Client: The methionine that begins this target, a bacteriophage protein from Enterobacterales, lies right in the site my nanobody covers.

Target: MEMIVRKKPAFTELYQTGVLTRIVAVKIADRDGWRLFGFWRDKDIGVYVEAARGGVREWSGLDYLANFCGSCGISRWEVHSKVEQKSPK

Starting nanobody: DVQLVESGGGVVQPGGSLRLSCVASGYTSSIYITGWYRQAPGKEREKVAHIWSDGDTGYADSAKGRFTISRDESKNTVYLQMNSLRPEDTAAYYCRALDLVNIEFYWGQGTLVTVSS

Folding the sequences together gives this model.
């Protein structure tokens, strides 16, 4: 699987074309916050939402992430909140 | 770090079966998707199947109806049961794990499958 990042307009387009089969909010391991992941099954590509300044976009709370999803027309998404810490650091 | 070790490859005749295993060790709780990939000589690597940590699966068209991906959560192991093997299934088979939390992915070393009469 390849991993890519897409800013809001491009991520929204991918969703609206129906190619993203699962939309998952993933808890960040080492701090409070969330990332949003879309699975493009047919191309075997994982898509993270990209921040405006680059890098993977993070939300500090699920209510902010819900507002983002609503603005994209995403009505169904998953929350995966269980995280085990990385090796000691 | 996550380490993936494949096993179960070998030489079989057409119509035979093999079960591949991918054992994950180390920091595995962030692995959300595990997949099997294969690469025949001179060809591009292609996906065979994937499984999510919640058990959801998907298959490439070439694998549907013949191959089954499964997992044993208690053993940190993902399997690929390959039935009705054909010469065109001859390839190196690789396990890949995707850590969605840390945005990392890992490859195993591969296991060779040869299907010949």
């Amino acid at each position: 699987m390849e991993m890519i990042v897409r800013k809001k307009p491009a991520f929204t387009e991918l969703y609206q074309t129906g190619v993203l089969t699962r939309i998952v909010a993933v808890k960040i391991a080492d701090r409070d916050g969330w990332r949003l992941f879309g699975f493009w099954r047919d191309k075997d590509i994982g898509v993270y939402v990209e921040a405006a300044r680059g890098g993977v976009r993070e939300w500090s709370g699920l209510d902010y992430l819900a507002n983002f999803c609503g603005s994209c027309g995403i009505s169904r998404w998953e929350v995966h909140s269980k995280v085990e810490q990385k090796s000691p650091k | 770090d996550v380490q993936l070790v494949e096993s179960g490859g070998g030489v079989v005749q057409p119509g035979g079966s093999l079960r591949l295993s991918c054992v994950a060790s180390g920091y595995t709780s962030s692995i959300y998707i595990t997949g099997w990939y294969r690469q025949a000589p001179g060809k591009e690597r292609e996906k065979v199947a994937h499984i999510w940590s919640d058990g959801d699966t998907g298959y490439a068209d070439s694998a549907k109806g013949r191959f089954t991906i499964s997992r044993d959560e208690s053993k940190n192991t993902v399997y690929l049961q390959m039935n009705s093997l054909r010469p065109e299934d001859t390839a190196a088979y690789y396990c890949r794990a995707l850590d969605l939390v840390n945005i990392e992915f890992y490859w195993g070393q591969g296991t060779l499958v040869t299907v010949s009469s």

Consultant: That is the target's Met1, numbering each chain sequentially rather than by an antibody scheme. Every structure and effect on binding here is computed, not measured.

Client: The first trial is G26E, at a binder CDR1 glycine with no stable target contact. If built, would it beat the starting design?

Consultant: Most likely, and by a wide predicted margin, so it becomes the incumbent. Glu26 has no stable contact either. Binder Tyr32 gains target Val24 and binder Tyr27 loses Gln85, but that hardly explains the gain.

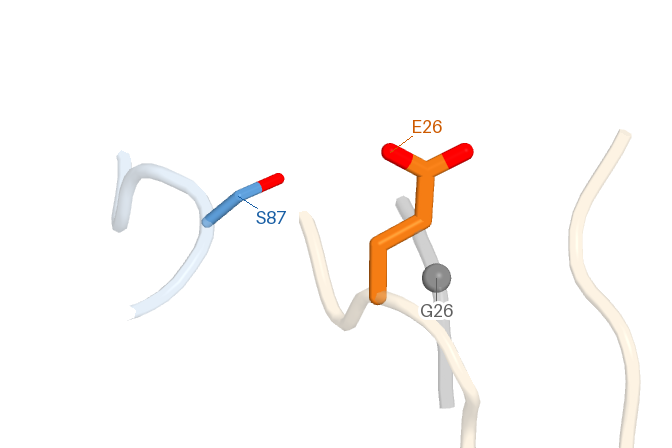
G26E near target Ser87, with the old side chain gray, the new one orange and target residues blue. In every panel, a dashed line is a polar contact in that particular model; the discussion ignores those that don't recur across predictions.

Client: Binder Trp52, in CDR2, rests against target Arg22, Val24, Phe37 and Phe39. Does W52F weaken or strengthen the association?

Consultant: It is predicted to weaken it greatly. No reliable pose emerges, perhaps because the smaller ring cannot span that patch.

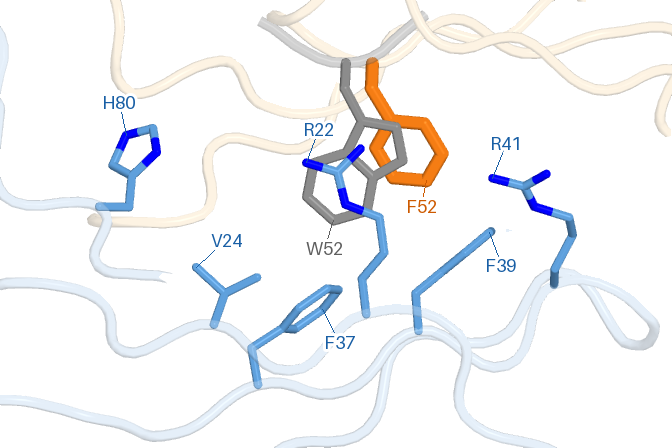
W52F with target Arg22, Val24, Phe37 and Phe39.

Client: Imagine I33P, replacing a CDR1 isoleucine that touches target Phe37 and Phe39. How would affinity compare?

Consultant: Predicted affinity is far lower, and the binder's placement becomes uncertain. Proline may distort the backbone while covering those rings less well.

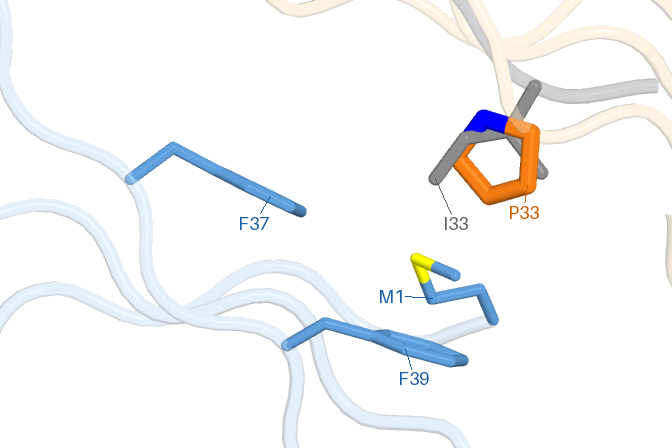
I33P with target Met1, Phe37 and Phe39.

Client: In CDR3, Ile103 lies against target Arg35, Tyr48 and Val56. Would I103E be an upgrade?

Consultant: More of a wash, as modelled, so isoleucine stays. Glu103 forms a salt bridge with Arg35 but leaves Tyr48 and Val56; charge pairing plausibly offsets the lost packing.

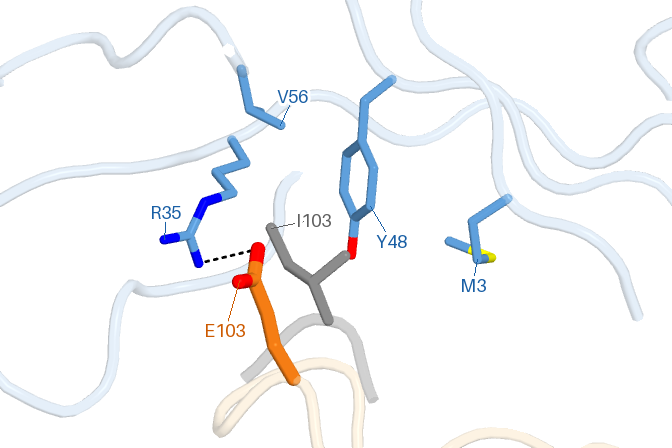
I103E with target Arg35, Tyr48 and Val56.

Client: W52P replaces the tryptophan covering target Arg22, Val24, Phe37 and Phe39. Would it beat the incumbent?

Consultant: It is expected to fall far short, with no dependable pose. Proline presumably cannot replace that broad aromatic face.

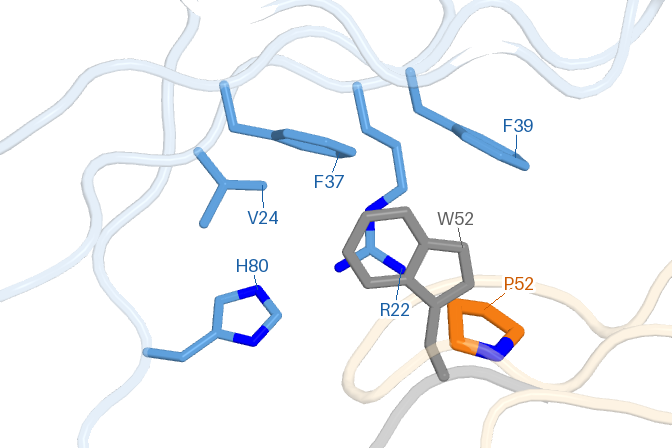
W52P laid onto the earlier design's pose, with target Arg22, Val24, Phe37 and Phe39.

Client: Asp56 in CDR2 forms a salt bridge with target Arg22. Does D56N weaken or strengthen binding?

Consultant: Neither, by prediction, and it isn't kept. Asn56 only grazes Arg22. Binder Asp54 also pairs with that arginine, which may make a second charge dispensable.

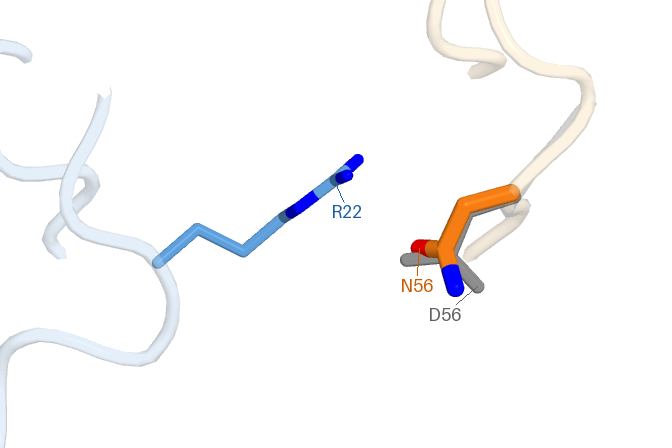
D56N with target Arg22.

Client: CDR3's Leu100 touches target Val26 and Phe37, and its backbone hydrogen-bonds to Tyr48. How would L100I compare?

Consultant: Its computed affinity is lower. Ile100 keeps those contacts, but binder Tyr32 loses target Val24 and His80, while binder Ile31 picks up His80. Branching nearer the backbone may nudge CDR1 aside.

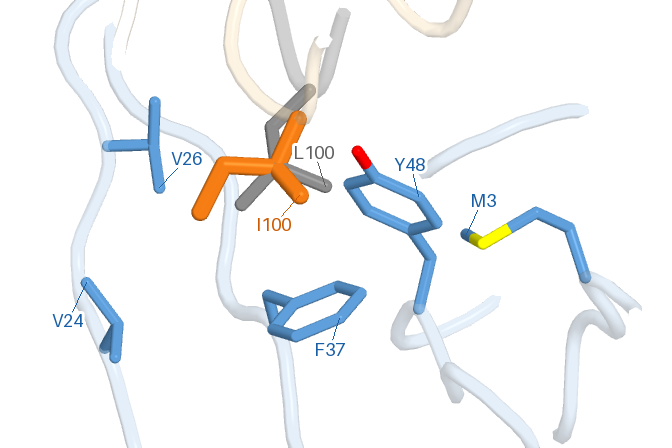
L100I with target Val26, Phe37 and Tyr48.

Client: Suppose we swap in I103V, where isoleucine meets target Arg35, Tyr48 and Val56. An upgrade?

Consultant: No, a predicted downgrade. Valine keeps Arg35 and Tyr48 but seems too short for Val56, with no salt bridge to compensate.

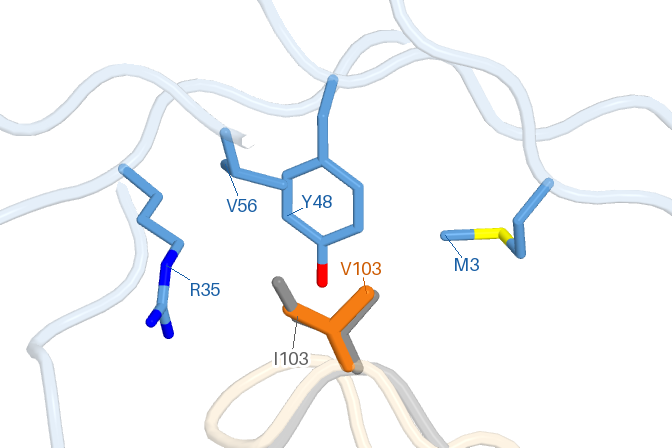
I103V with target Arg35, Tyr48 and Val56.

Client: Val101 in CDR3 sits against target Val26 and Ala29, with a backbone hydrogen bond to Arg35. Would V101L beat the incumbent?

Consultant: Probably not; it is predicted to fall far short. No trustworthy pose appears, suggesting the space is too tight for leucine.

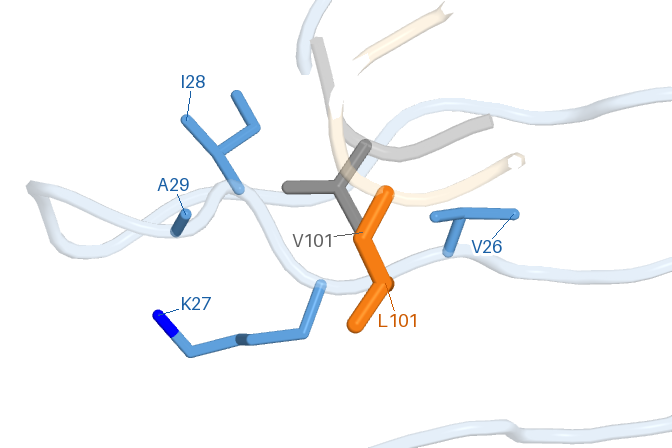
V101L with target Val26, Lys27, Ile28 and Ala29.

Client: CDR3's Asp99 has no lasting target contact. Does D99S weaken or strengthen the association?

Consultant: It weakens it sharply in the prediction. Ser99 has no lasting contact either, but the pose shifts: binder His50 loses target Phe39, and binder Trp52 loses Val24. Aspartate may hold the loop in shape.

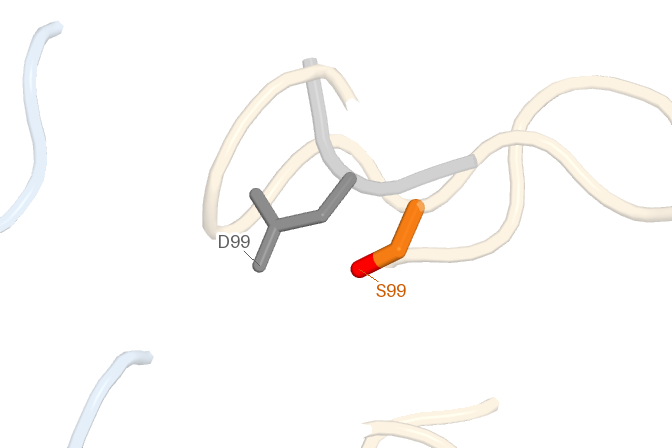
D99S, with no target residue close enough to draw.

Client: Imagine only E104K changes, at another CDR3 position without a regular target partner. How would affinity compare?

Consultant: Predicted affinity is higher, making G26E+E104K the incumbent. Lys104 merely brushes target Met3, but binder Arg96 trades its hydrogen bond to Met1 for a salt bridge with target Asp44. Binder Ile103 and Phe105 also reach Met3 and Met1, respectively, so the benefit looks indirect.

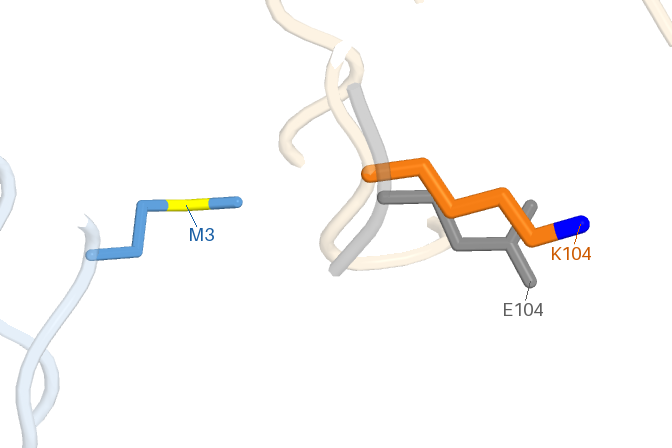
E104K with target Met3.

Client: Binder Ile103 now touches target Met3, Arg35, Tyr48 and Val56. Would I103G be an upgrade?

Consultant: No, a large predicted downgrade, without a convincing pose. Glycine offers neither packing nor charge pairing and probably loosens the loop.

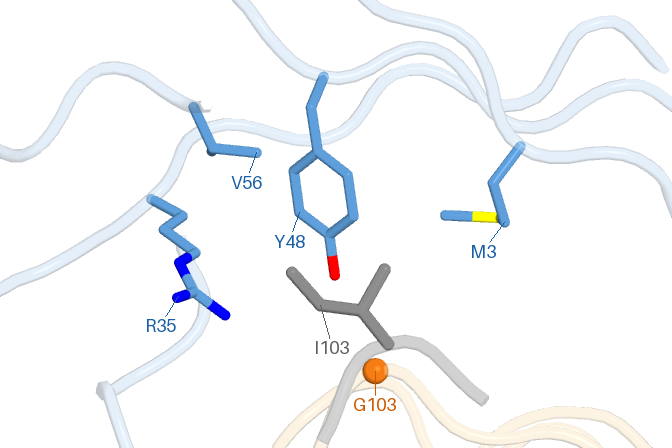
I103G with target Met3, Arg35, Tyr48 and Val56.

Client: Ser30 in CDR1 makes no consistent target contact. Would S30T beat the incumbent?

Consultant: Probably not; they are predicted to be even, so serine stays. Threonine also finds no steady partner, which may be why its extra methyl matters little.

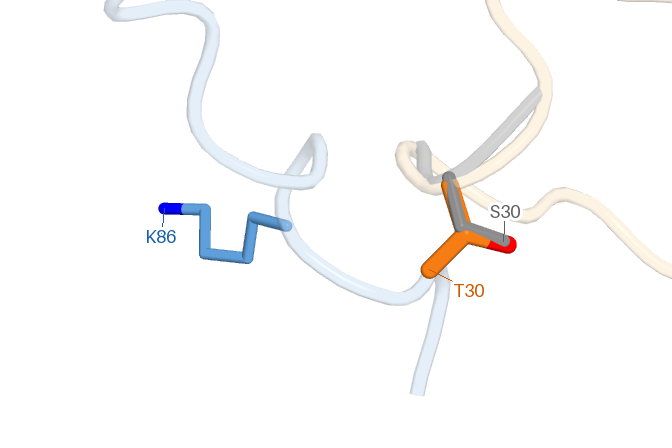
S30T near target Lys86.

Client: Does L100P weaken or strengthen binding, given the leucine's contacts with target Val26, Phe37 and Tyr48?

Consultant: Modelled binding is much weaker. Pro100 keeps Phe37 and the backbone bond to Tyr48 but loses Val26. As with isoleucine, binder Tyr32 leaves target Val24, so leucine's exact shape seems to matter.

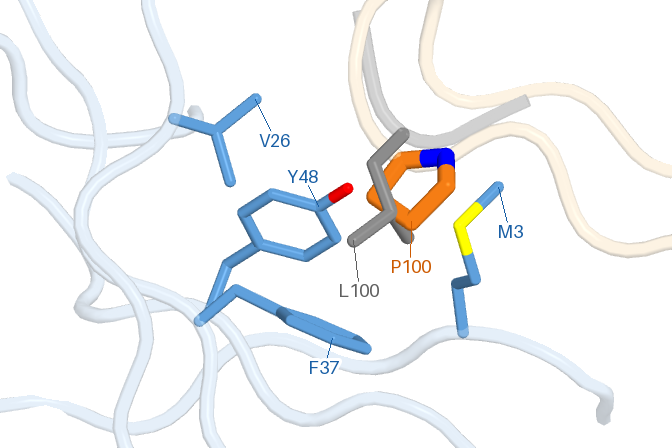
L100P with target Val26, Phe37 and Tyr48.

Client: In this incumbent, Trp52 touches target Arg22, Val24, Phe39 and His80. How would W52F compare here?

Consultant: Expected affinity is again far lower. This trial does give a pose, with Phe52 reaching only Arg22 and Phe39, which supports the idea that it is too small.

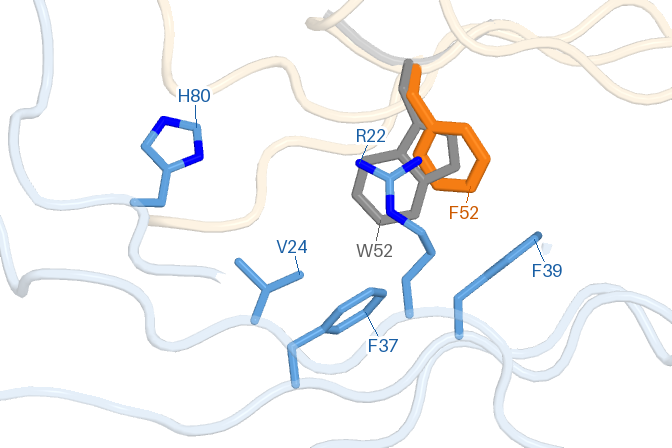
W52F with target Arg22, Val24, Phe39 and His80.

Client: Suppose W52E goes against those same four residues. An upgrade?

Consultant: No, a steep predicted downgrade, with no settled pose. Glutamate could in principle pair with target Arg22, but probably suits the nonpolar neighbors poorly.

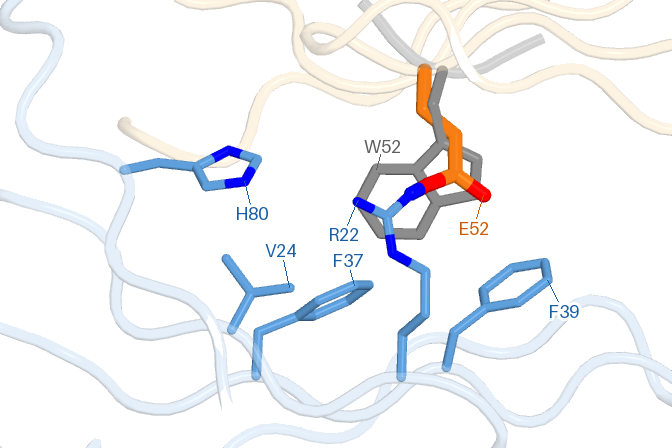
W52E with target Arg22, Val24, Phe39 and His80.

Client: Leu98 in CDR3 leans on target Met3. If built, would L98M beat the incumbent?

Consultant: Most likely, yes; predicted binding improves and the swap is kept. Met98 lies against target Met1 instead. Binder Ile33 gains Met1 and Phe37, and binder Tyr37 hydrogen-bonds to Met1's backbone, though losses include the salt bridge from binder Arg96. The flexible side chain may help the binder settle around the target's N-terminus.

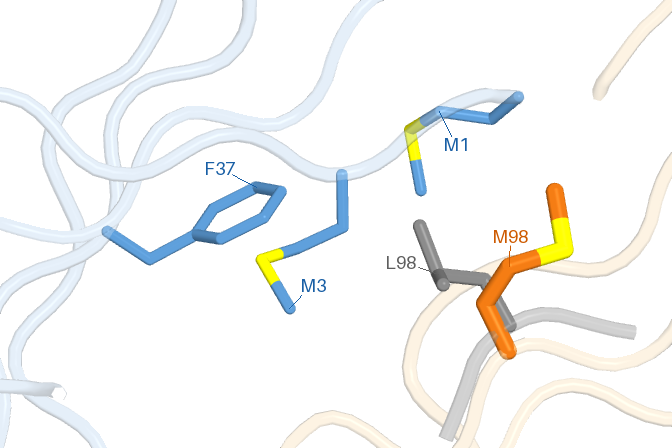
L98M with target Met1, Met3 and Phe37.

Client: Which design is best overall?

Consultant: G26E+L98M+E104K, which has a confidently modelled interface and is predicted to bind far better than the start.

Final nanobody: DVQLVESGGGVVQPGGSLRLSCVASEYTSSIYITGWYRQAPGKEREKVAHIWSDGDTGYADSAKGRFTISRDESKNTVYLQMNSLRPEDTAAYYCRAMDLVNIKFYWGQGTLVTVSS

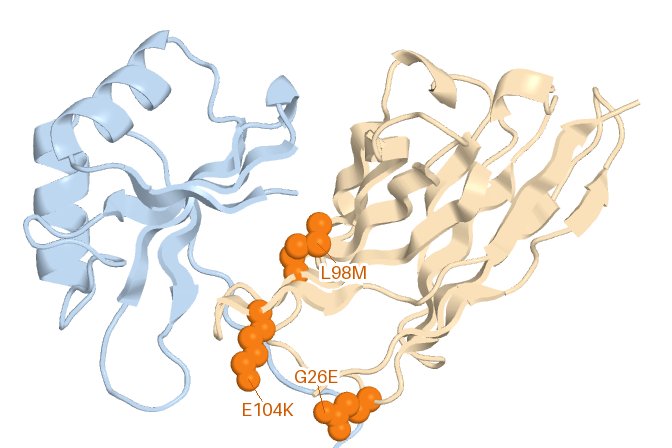
The final complex, target pale blue and binder pale orange, with the side chains changed by G26E+L98M+E104K as orange spheres.

Client: What does this target want from a binder?

Consultant: The predictions favor closely fitted nonpolar side chains over its strands: binder Trp52 across target Arg22, Val24, Phe37 and Phe39, Ile33 and Leu100 against Phe37, and compact Val101 beside Val26 and Ala29. They favor methionine at binder position 98, next to Met1, and isoleucine at 103, though glutamate paired with target Arg35 does about as well.

Polar contacts complete the modelled interface. Framework Tyr37 and Lys47, both untested, meet target Asp44, while binder Asp54 and Asp56 meet Arg22, with asparagine tolerated at 56. Binder Glu26, Asp99 and Lys104 are favored despite little direct contact.

The predictions argue against shrinking the binder's side chains at 52 or 103, enlarging 101, reshaping 100, putting serine at 99, or placing proline at 33, 52 or 100.